An arginine on a helix of the target, a bacterial helix-turn-helix transcriptional regulator, lay where both chains of an antibody Fv could reach it. All structures and binding effects described here were computational predictions, not experimental measurements.

Target: MVNISKLKGIIVEKGYTQEALASEIGIDKSTFYRKIKNGGSFSIGEANAIVRAINLTRDEAVSIFFAETVA

Starting Fv: VH: QVQLVQSGAEVKKPGSSVKVSCKASGGTSSNYNISWVRQAPGQGLEYLGEVNIKHGRANYNKKFKGRVTITADKSTSTAYMELSSLRSEDTAVYYCARSDPDSGFDLFSIKYWGQGTMVTVSS VL: DVVMTQSPLSLPVTLGQPASISCRSSQSLVVAPDITFLNWFQQRPGQSPRRLIYKASNRDSGVPDRFSGSGSGTDFTLKISRVEAEDVGVYYCMQSLRNPLTFGQGTKLEIK

The two are predicted to dock like this:
């Protein structure tokens, strides 16, 4: 489960636009926006690319991309 | 092929600082993390922290709060770990280790290890 | 911190016999059906650690198929189907889900 609100917030905090981030990870803008609107429907490869592109920490990445994973 | 080469052994007095370097080479990625892990003689492995080589952002094990500083020089692909206020219990082999961003979700794991740097703290 | 607990800590094994090492985490390391942040390392005497297994069950390239990893949630196992002389060393599990990264205490495998 992806925490979309936190993802959007941290993109802005890191100085990116969604368009710039989409370009950096190699997907078009409309696809990126659709994935955001669809509850963060990123593949694992896309999530890893986002983590690298905006330099997320381990804790940030887990809280965003694995938000509802509990023991 | 990925290689990590660390600086040479150090002998230090209590209260001083040590700075260990780790030069990464090889592989196809320019965006990866370098982690620092130590091993006291006859003991297990202990994580100190990590730095992203491209962006220079570090993250630390809070147990070393205020004593460890981890930095990166992107132009030379070199990470540095500095440990201050040294004590005899800091005597250990210090390893750097690198993630493998090319193997999918392995971004948060460590795969490649340096040869280790022995740091001896004695009075 | 996620606590990683290995057993046994000392494992004498006869050549050619199977070996099994247990690792338990204080919290679940599974984030999706095929994504588990559990890793196994081998450290031969006098050498740096070498990764054997990632994502609980995936062997790294060049790791013999006599090594296998399995487990669920908080309970994980490394198995060696037929121990060889070159397998002597210390084996560590490590979780990579939470900061700080944490290791088990290590299991020293010896030939008896």

That arginine, R58, formed a salt bridge with VH E50 and lay against VH F108 and VL L101. Numbering runs sequentially along each chain, and residues without a VH or VL label belong to the target. Each mutant was compared with the reference, the best design up to that point.

The first mutant carried VH D100→S, at a CDR-H3 position with no steady target contact. Its predicted binding was stronger than that of the starting design, and it became the reference. Serine made no steady contact either, and VH F108 lost its packing against V51, so the contacts did not explain the gain.

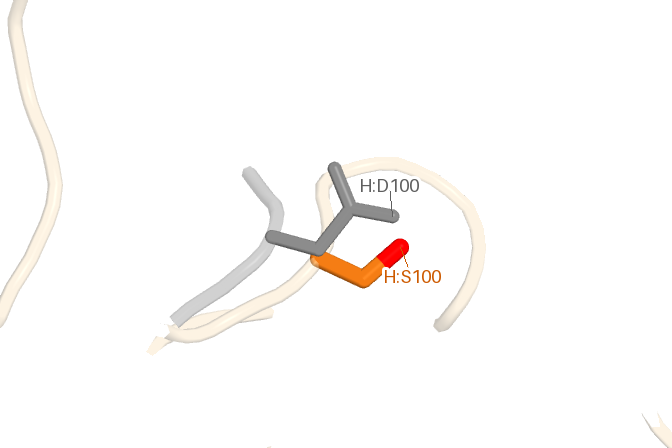
VH D100→S, with the old side chain gray and the new one orange; target residues, blue in other close-ups, are too distant to appear. In every panel, a dashed line is a polar contact in that particular model; the text counts only contacts that most of the models share.

VH G104→H and VH L107→Q replaced residues whose backbones hydrogen-bonded to N48 and R58, respectively. The pair was expected to strengthen the complex and was kept. In a shifted pose, histidine lay against I44, while glutamine bonded to N48 and touched R52. VH K54 also gained a salt bridge with E24. These contacts may have helped, but neither mutation could be credited alone.

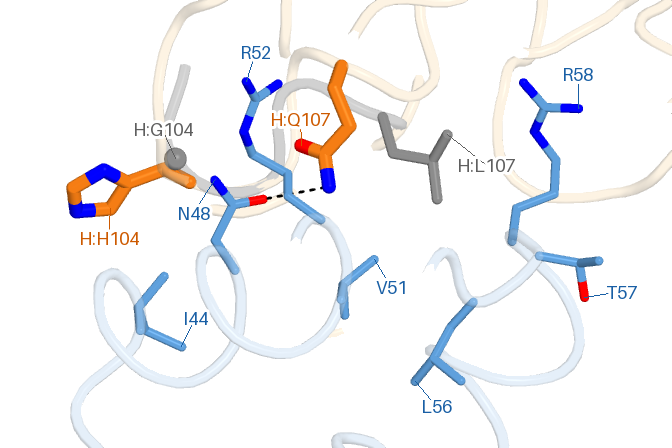
VH G104→H and VH L107→Q, with target residues including I44, N48, R52 and R58.

The next mutant combined VH P101→E, VH F105→W and the reversion VH Q107→L. Proline had no steady contact, phenylalanine touched I44, A47, N48, V51 and F66, and glutamine met N48 and R52. The set was a predicted upgrade and became the reference. Tryptophan exchanged I44 for F65, leucine packed against N48, V51 and R52, and glutamate found no steady partner. Fuller coverage of this largely nonpolar patch was a plausible cause, although the contributions were not separated.

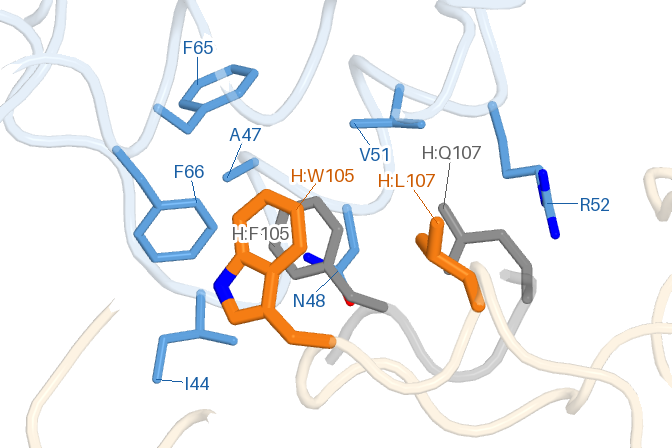
VH F105→W and VH Q107→L, with target residues including N48, V51, R52, F65 and F66.

VL P100→L changed a CDR-L3 residue that lacked steady target contact. With this mutation, the Fv was predicted to bind better, and it was carried forward. Leucine also lacked steady contact, but the backbones of VH S100, VH E101 and VH D102 now bonded to R52, replacing bonds from VH S99 and VH L107. The benefit was probably indirect, through a resettling of the loops.

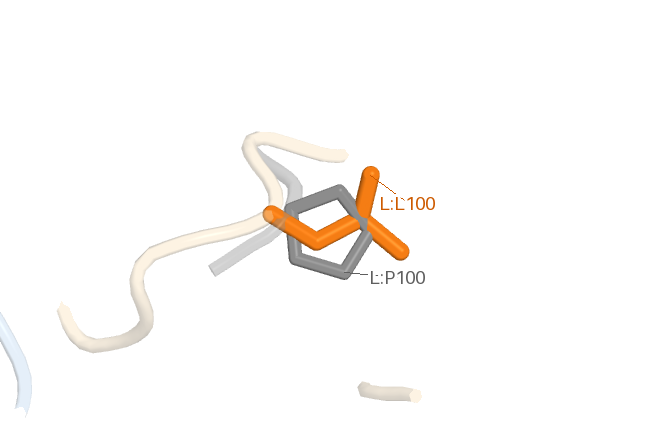
VL P100→L, with no target residue near enough to draw.

VH E101→G, VH F108→Y and VL V31→G came together. The glutamate backbone had bonded to R52, phenylalanine had packed against V51, T57, R58 and A61, and valine had touched F66. The computed verdict was severe impairment, so the reference stood. Tyrosine added hydrogen bonds to the L56 and T57 backbones, and VH G101 kept the bond to R52, but VL G31 only grazed F66. Lost packing and the flexibility of glycine may have outweighed the new bonds.

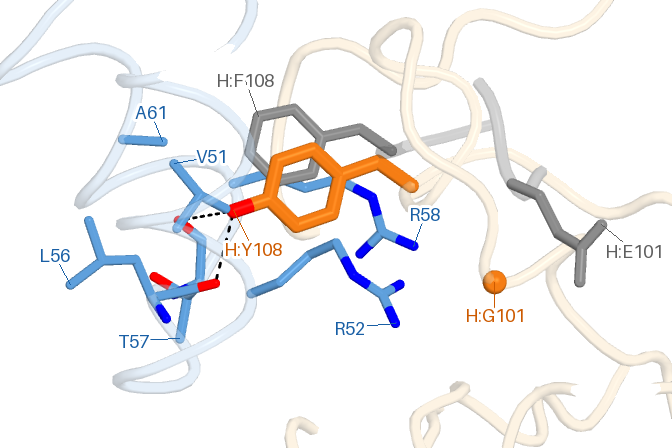
VH F108→Y and VH E101→G, with target residues including R52, L56, T57 and R58.

VH L107→P and VL V31→I altered the leucine against V51 and R52 and the valine against F66. Versus the reference, this mutant was predicted to be a far weaker binder and was dropped. Isoleucine still reached F66, but proline met N48 instead, and VH W105 lost its backbone bond to N48. Proline, which restricts the backbone, may have distorted CDR-H3, though it was not tested alone.

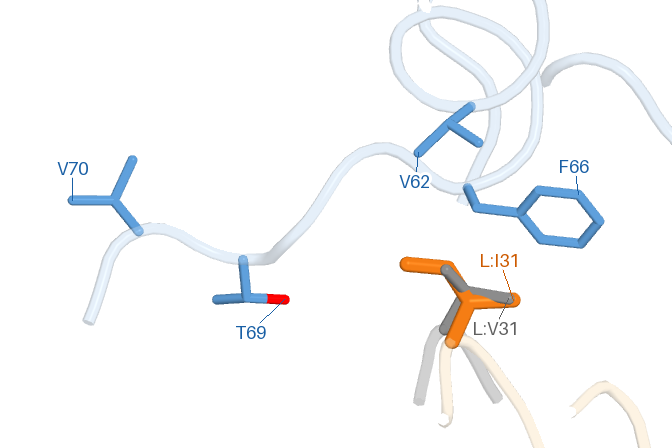
VL V31→I beside target V62, F66, T69 and V70.

VH W105→Y changed only the tryptophan that covered A47, N48, V51, F65 and F66. Modelled binding was weaker than that of the reference, so tryptophan stayed. Tyrosine packed against just I44, and the backbone bond to N48 was gone from this position. Since phenylalanine had occupied much of the patch earlier, the polar hydroxyl may have mattered as well as the smaller ring.

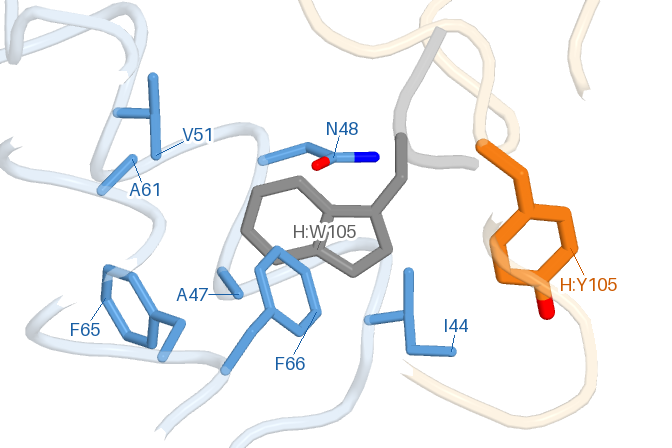
VH W105→Y, with target residues including I44, N48, V51, F65 and F66.

VL N99→D put a charge in place of an amide at a position hydrogen-bonded to R58 and D59. It was expected to leave the strength of the complex about unchanged and was not adopted. Aspartate kept bonds to both residues and added one to T57, but sat near the negative charge of D59. The gain and the repulsion may have cancelled.

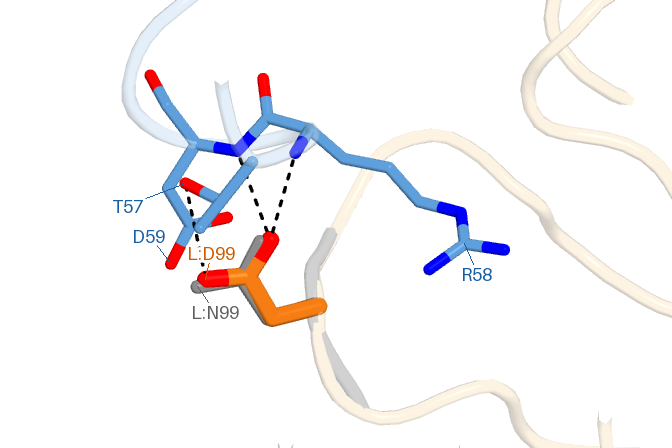
VL N99→D beside target T57, R58 and D59.

VL L97→P and VL L101→P replaced leucines resting on V62 and R58, respectively. They amounted to a large predicted downgrade and were discarded. VL P101 still packed against R58, whereas VL P97 only brushed R58, D59 and V62. Reduced packing and a constrained CDR-L3 backbone were both plausible causes.

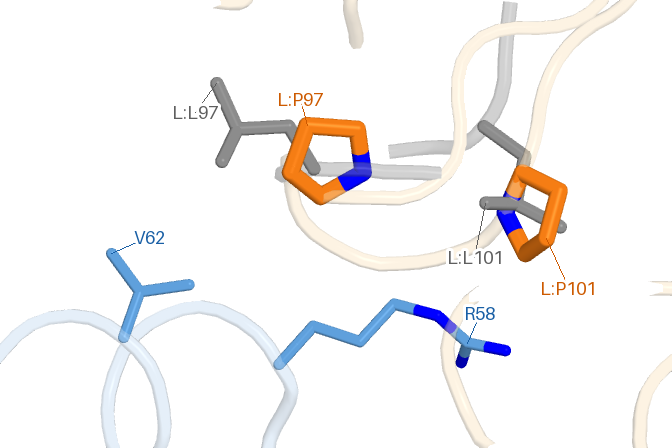
VL L97→P and VL L101→P beside target R58 and V62.

VL F37→V shrank a side chain that scarcely reached V62. With this mutation, the Fv was predicted to bind much worse, and phenylalanine was retained. Valine made no steady contact, while VH H104 and VH W105 lost their backbone bonds to N48. The aromatic ring probably served as a support for CDR-H3.

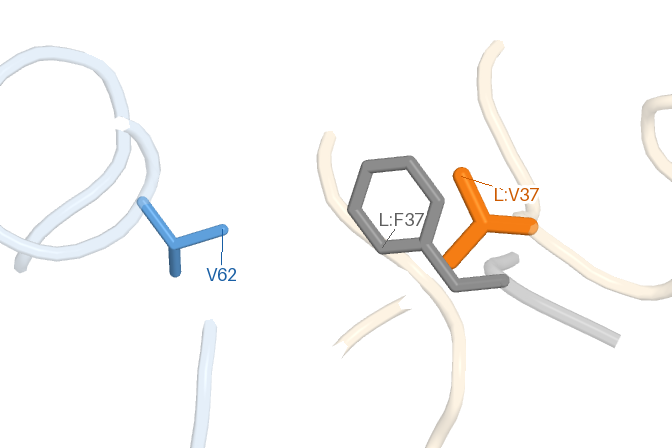
VL F37→V beside target V62.

VL S96→W enlarged a residue in glancing contact with R58. The predicted verdict was a large impairment, leaving the reference in place. Tryptophan engaged R58 no more closely, and the backbone of VH residues 100 to 102 lost its bonds to R52. The added bulk may have displaced CDR-H3.

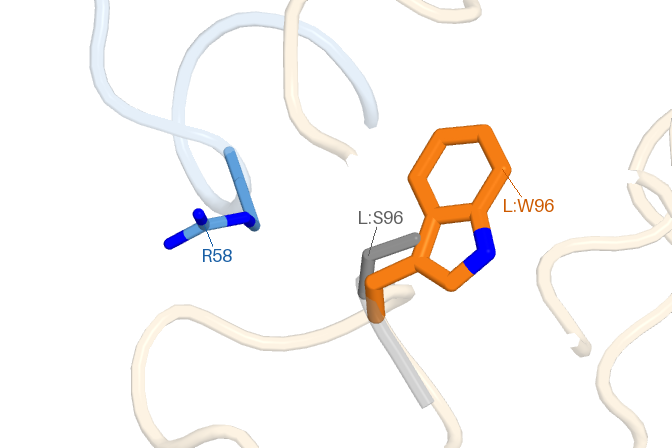
VL S96→W beside target R58.

Another mutant joined VH N31→S, VH S103→I and VH W105→Y. Asparagine had packed against R52 and bonded to its backbone, serine had skimmed I44, G45 and N48, and tryptophan had covered the patch around V51. Against the reference, it was computed to be a far weaker binder and was set aside. VH S31 kept only the hydrogen bond, isoleucine met R52, and tyrosine lay against G45. Tyrosine, already unfavorable alone, probably explained part of the loss.

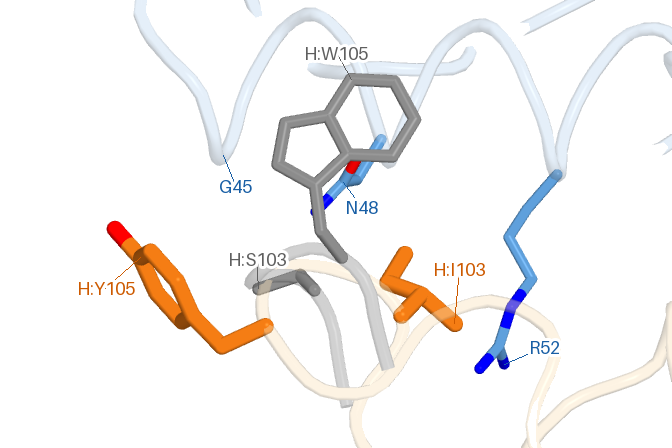
VH W105→Y and VH S103→I near target G45, N48 and R52, with the old binder laid onto the new pose.

VH R57→M was paired with VL S96→E. The arginine had bonded to the I54 backbone while close to the like-charged K14, and the serine had grazed R58. Predicted binding was weaker than that of the reference, and neither mutation was kept. Methionine hardly reached N55, and glutamate formed no salt bridge with R58. Losing the bond to I54, along with rearranged bonding around R52, may have outweighed any relief of repulsion.

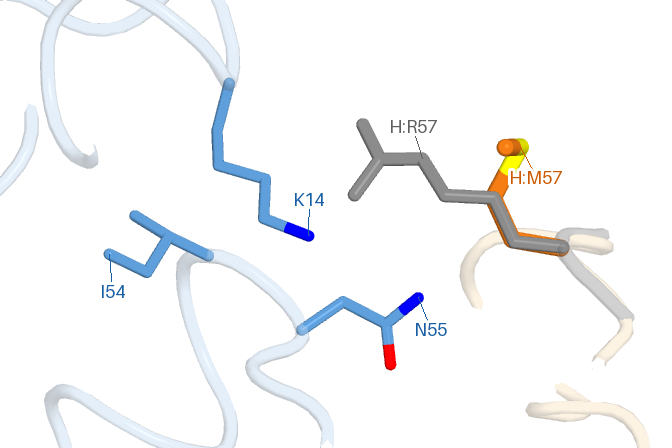
VH R57→M beside target K14, I54 and N55.

VH K54→Y, VH W105→L and VL R98→Y replaced the lysine paired with E24, the tryptophan on the nonpolar patch, and an arginine lightly touching R58 and D59. Together they were expected to weaken the complex greatly and were rejected. The mutant could not be placed reliably on the target, so no new contacts could be read or blamed.

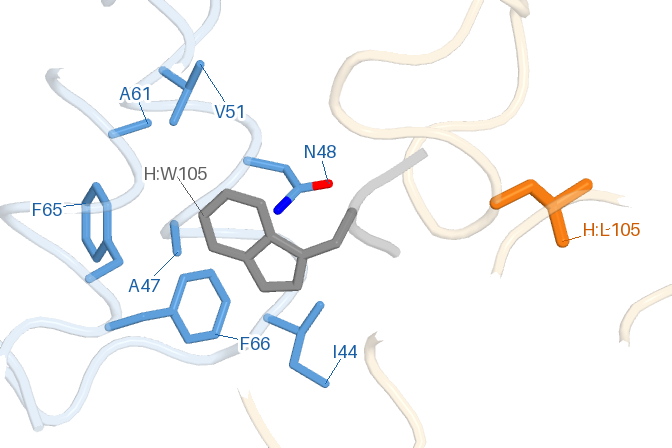
VH W105→L near target N48, V51, F65 and F66, with the mutant laid onto the reference pose.

VH S103→Y enlarged the serine that skimmed I44, G45 and N48. It was predicted to be roughly neutral for binding and was not carried forward. Tyrosine packed against N48, A49 and R52, but VH H104 lost its backbone bond to N48, perhaps an even trade.

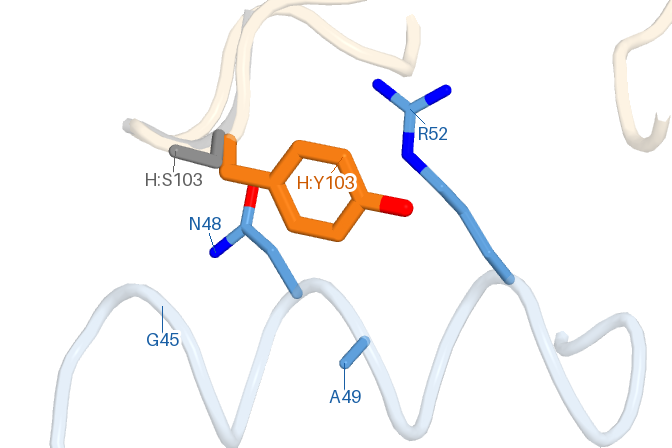
VH S103→Y beside target G45, N48, A49 and R52.

The best design overall carried VH D100→S, VH P101→E, VH G104→H, VH F105→W and VL P100→L. It was predicted to bind far better than the starting Fv, with a confidently modelled interface.

Final Fv: VH: QVQLVQSGAEVKKPGSSVKVSCKASGGTSSNYNISWVRQAPGQGLEYLGEVNIKHGRANYNKKFKGRVTITADKSTSTAYMELSSLRSEDTAVYYCARSSEDSHWDLFSIKYWGQGTMVTVSS VL: DVVMTQSPLSLPVTLGQPASISCRSSQSLVVAPDITFLNWFQQRPGQSPRRLIYKASNRDSGVPDRFSGSGSGTDFTLKISRVEAEDVGVYYCMQSLRNLLTFGQGTKLEIK

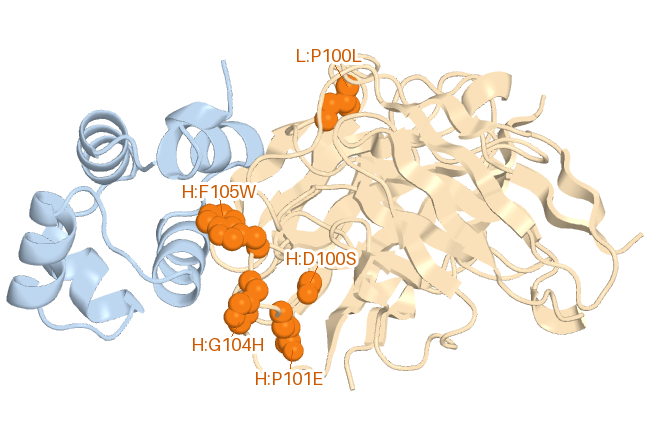
The final complex, with the target pale blue, the binder pale orange, and side chains that differ from the start as orange spheres.

The predictions favored a hydrophobic CDR-H3 core: tryptophan at VH 105 against V51, F65 and F66, leucine at VH 107 and phenylalanine at VH 108, with VH H104 alongside on I44. Aliphatic side chains at VL 31 and VL 97 extended the packing over F66 and V62. Around this core, the favored design offered CDR-H3 backbone bonds to N48 and R52, an acid at VH 50 for R58, a base at VH 54 for E24, and a hydrogen-bonding side chain at VL 99 for D59. Positions with little direct contact also counted, with serine preferred at VH 100 and VL 96, phenylalanine at VL 37 and leucine at VL 100. The predictions argued against tyrosine at VH 105, bulk at VL 96, shrinking VL 37, and combinations that replaced packing side chains with proline or glycine.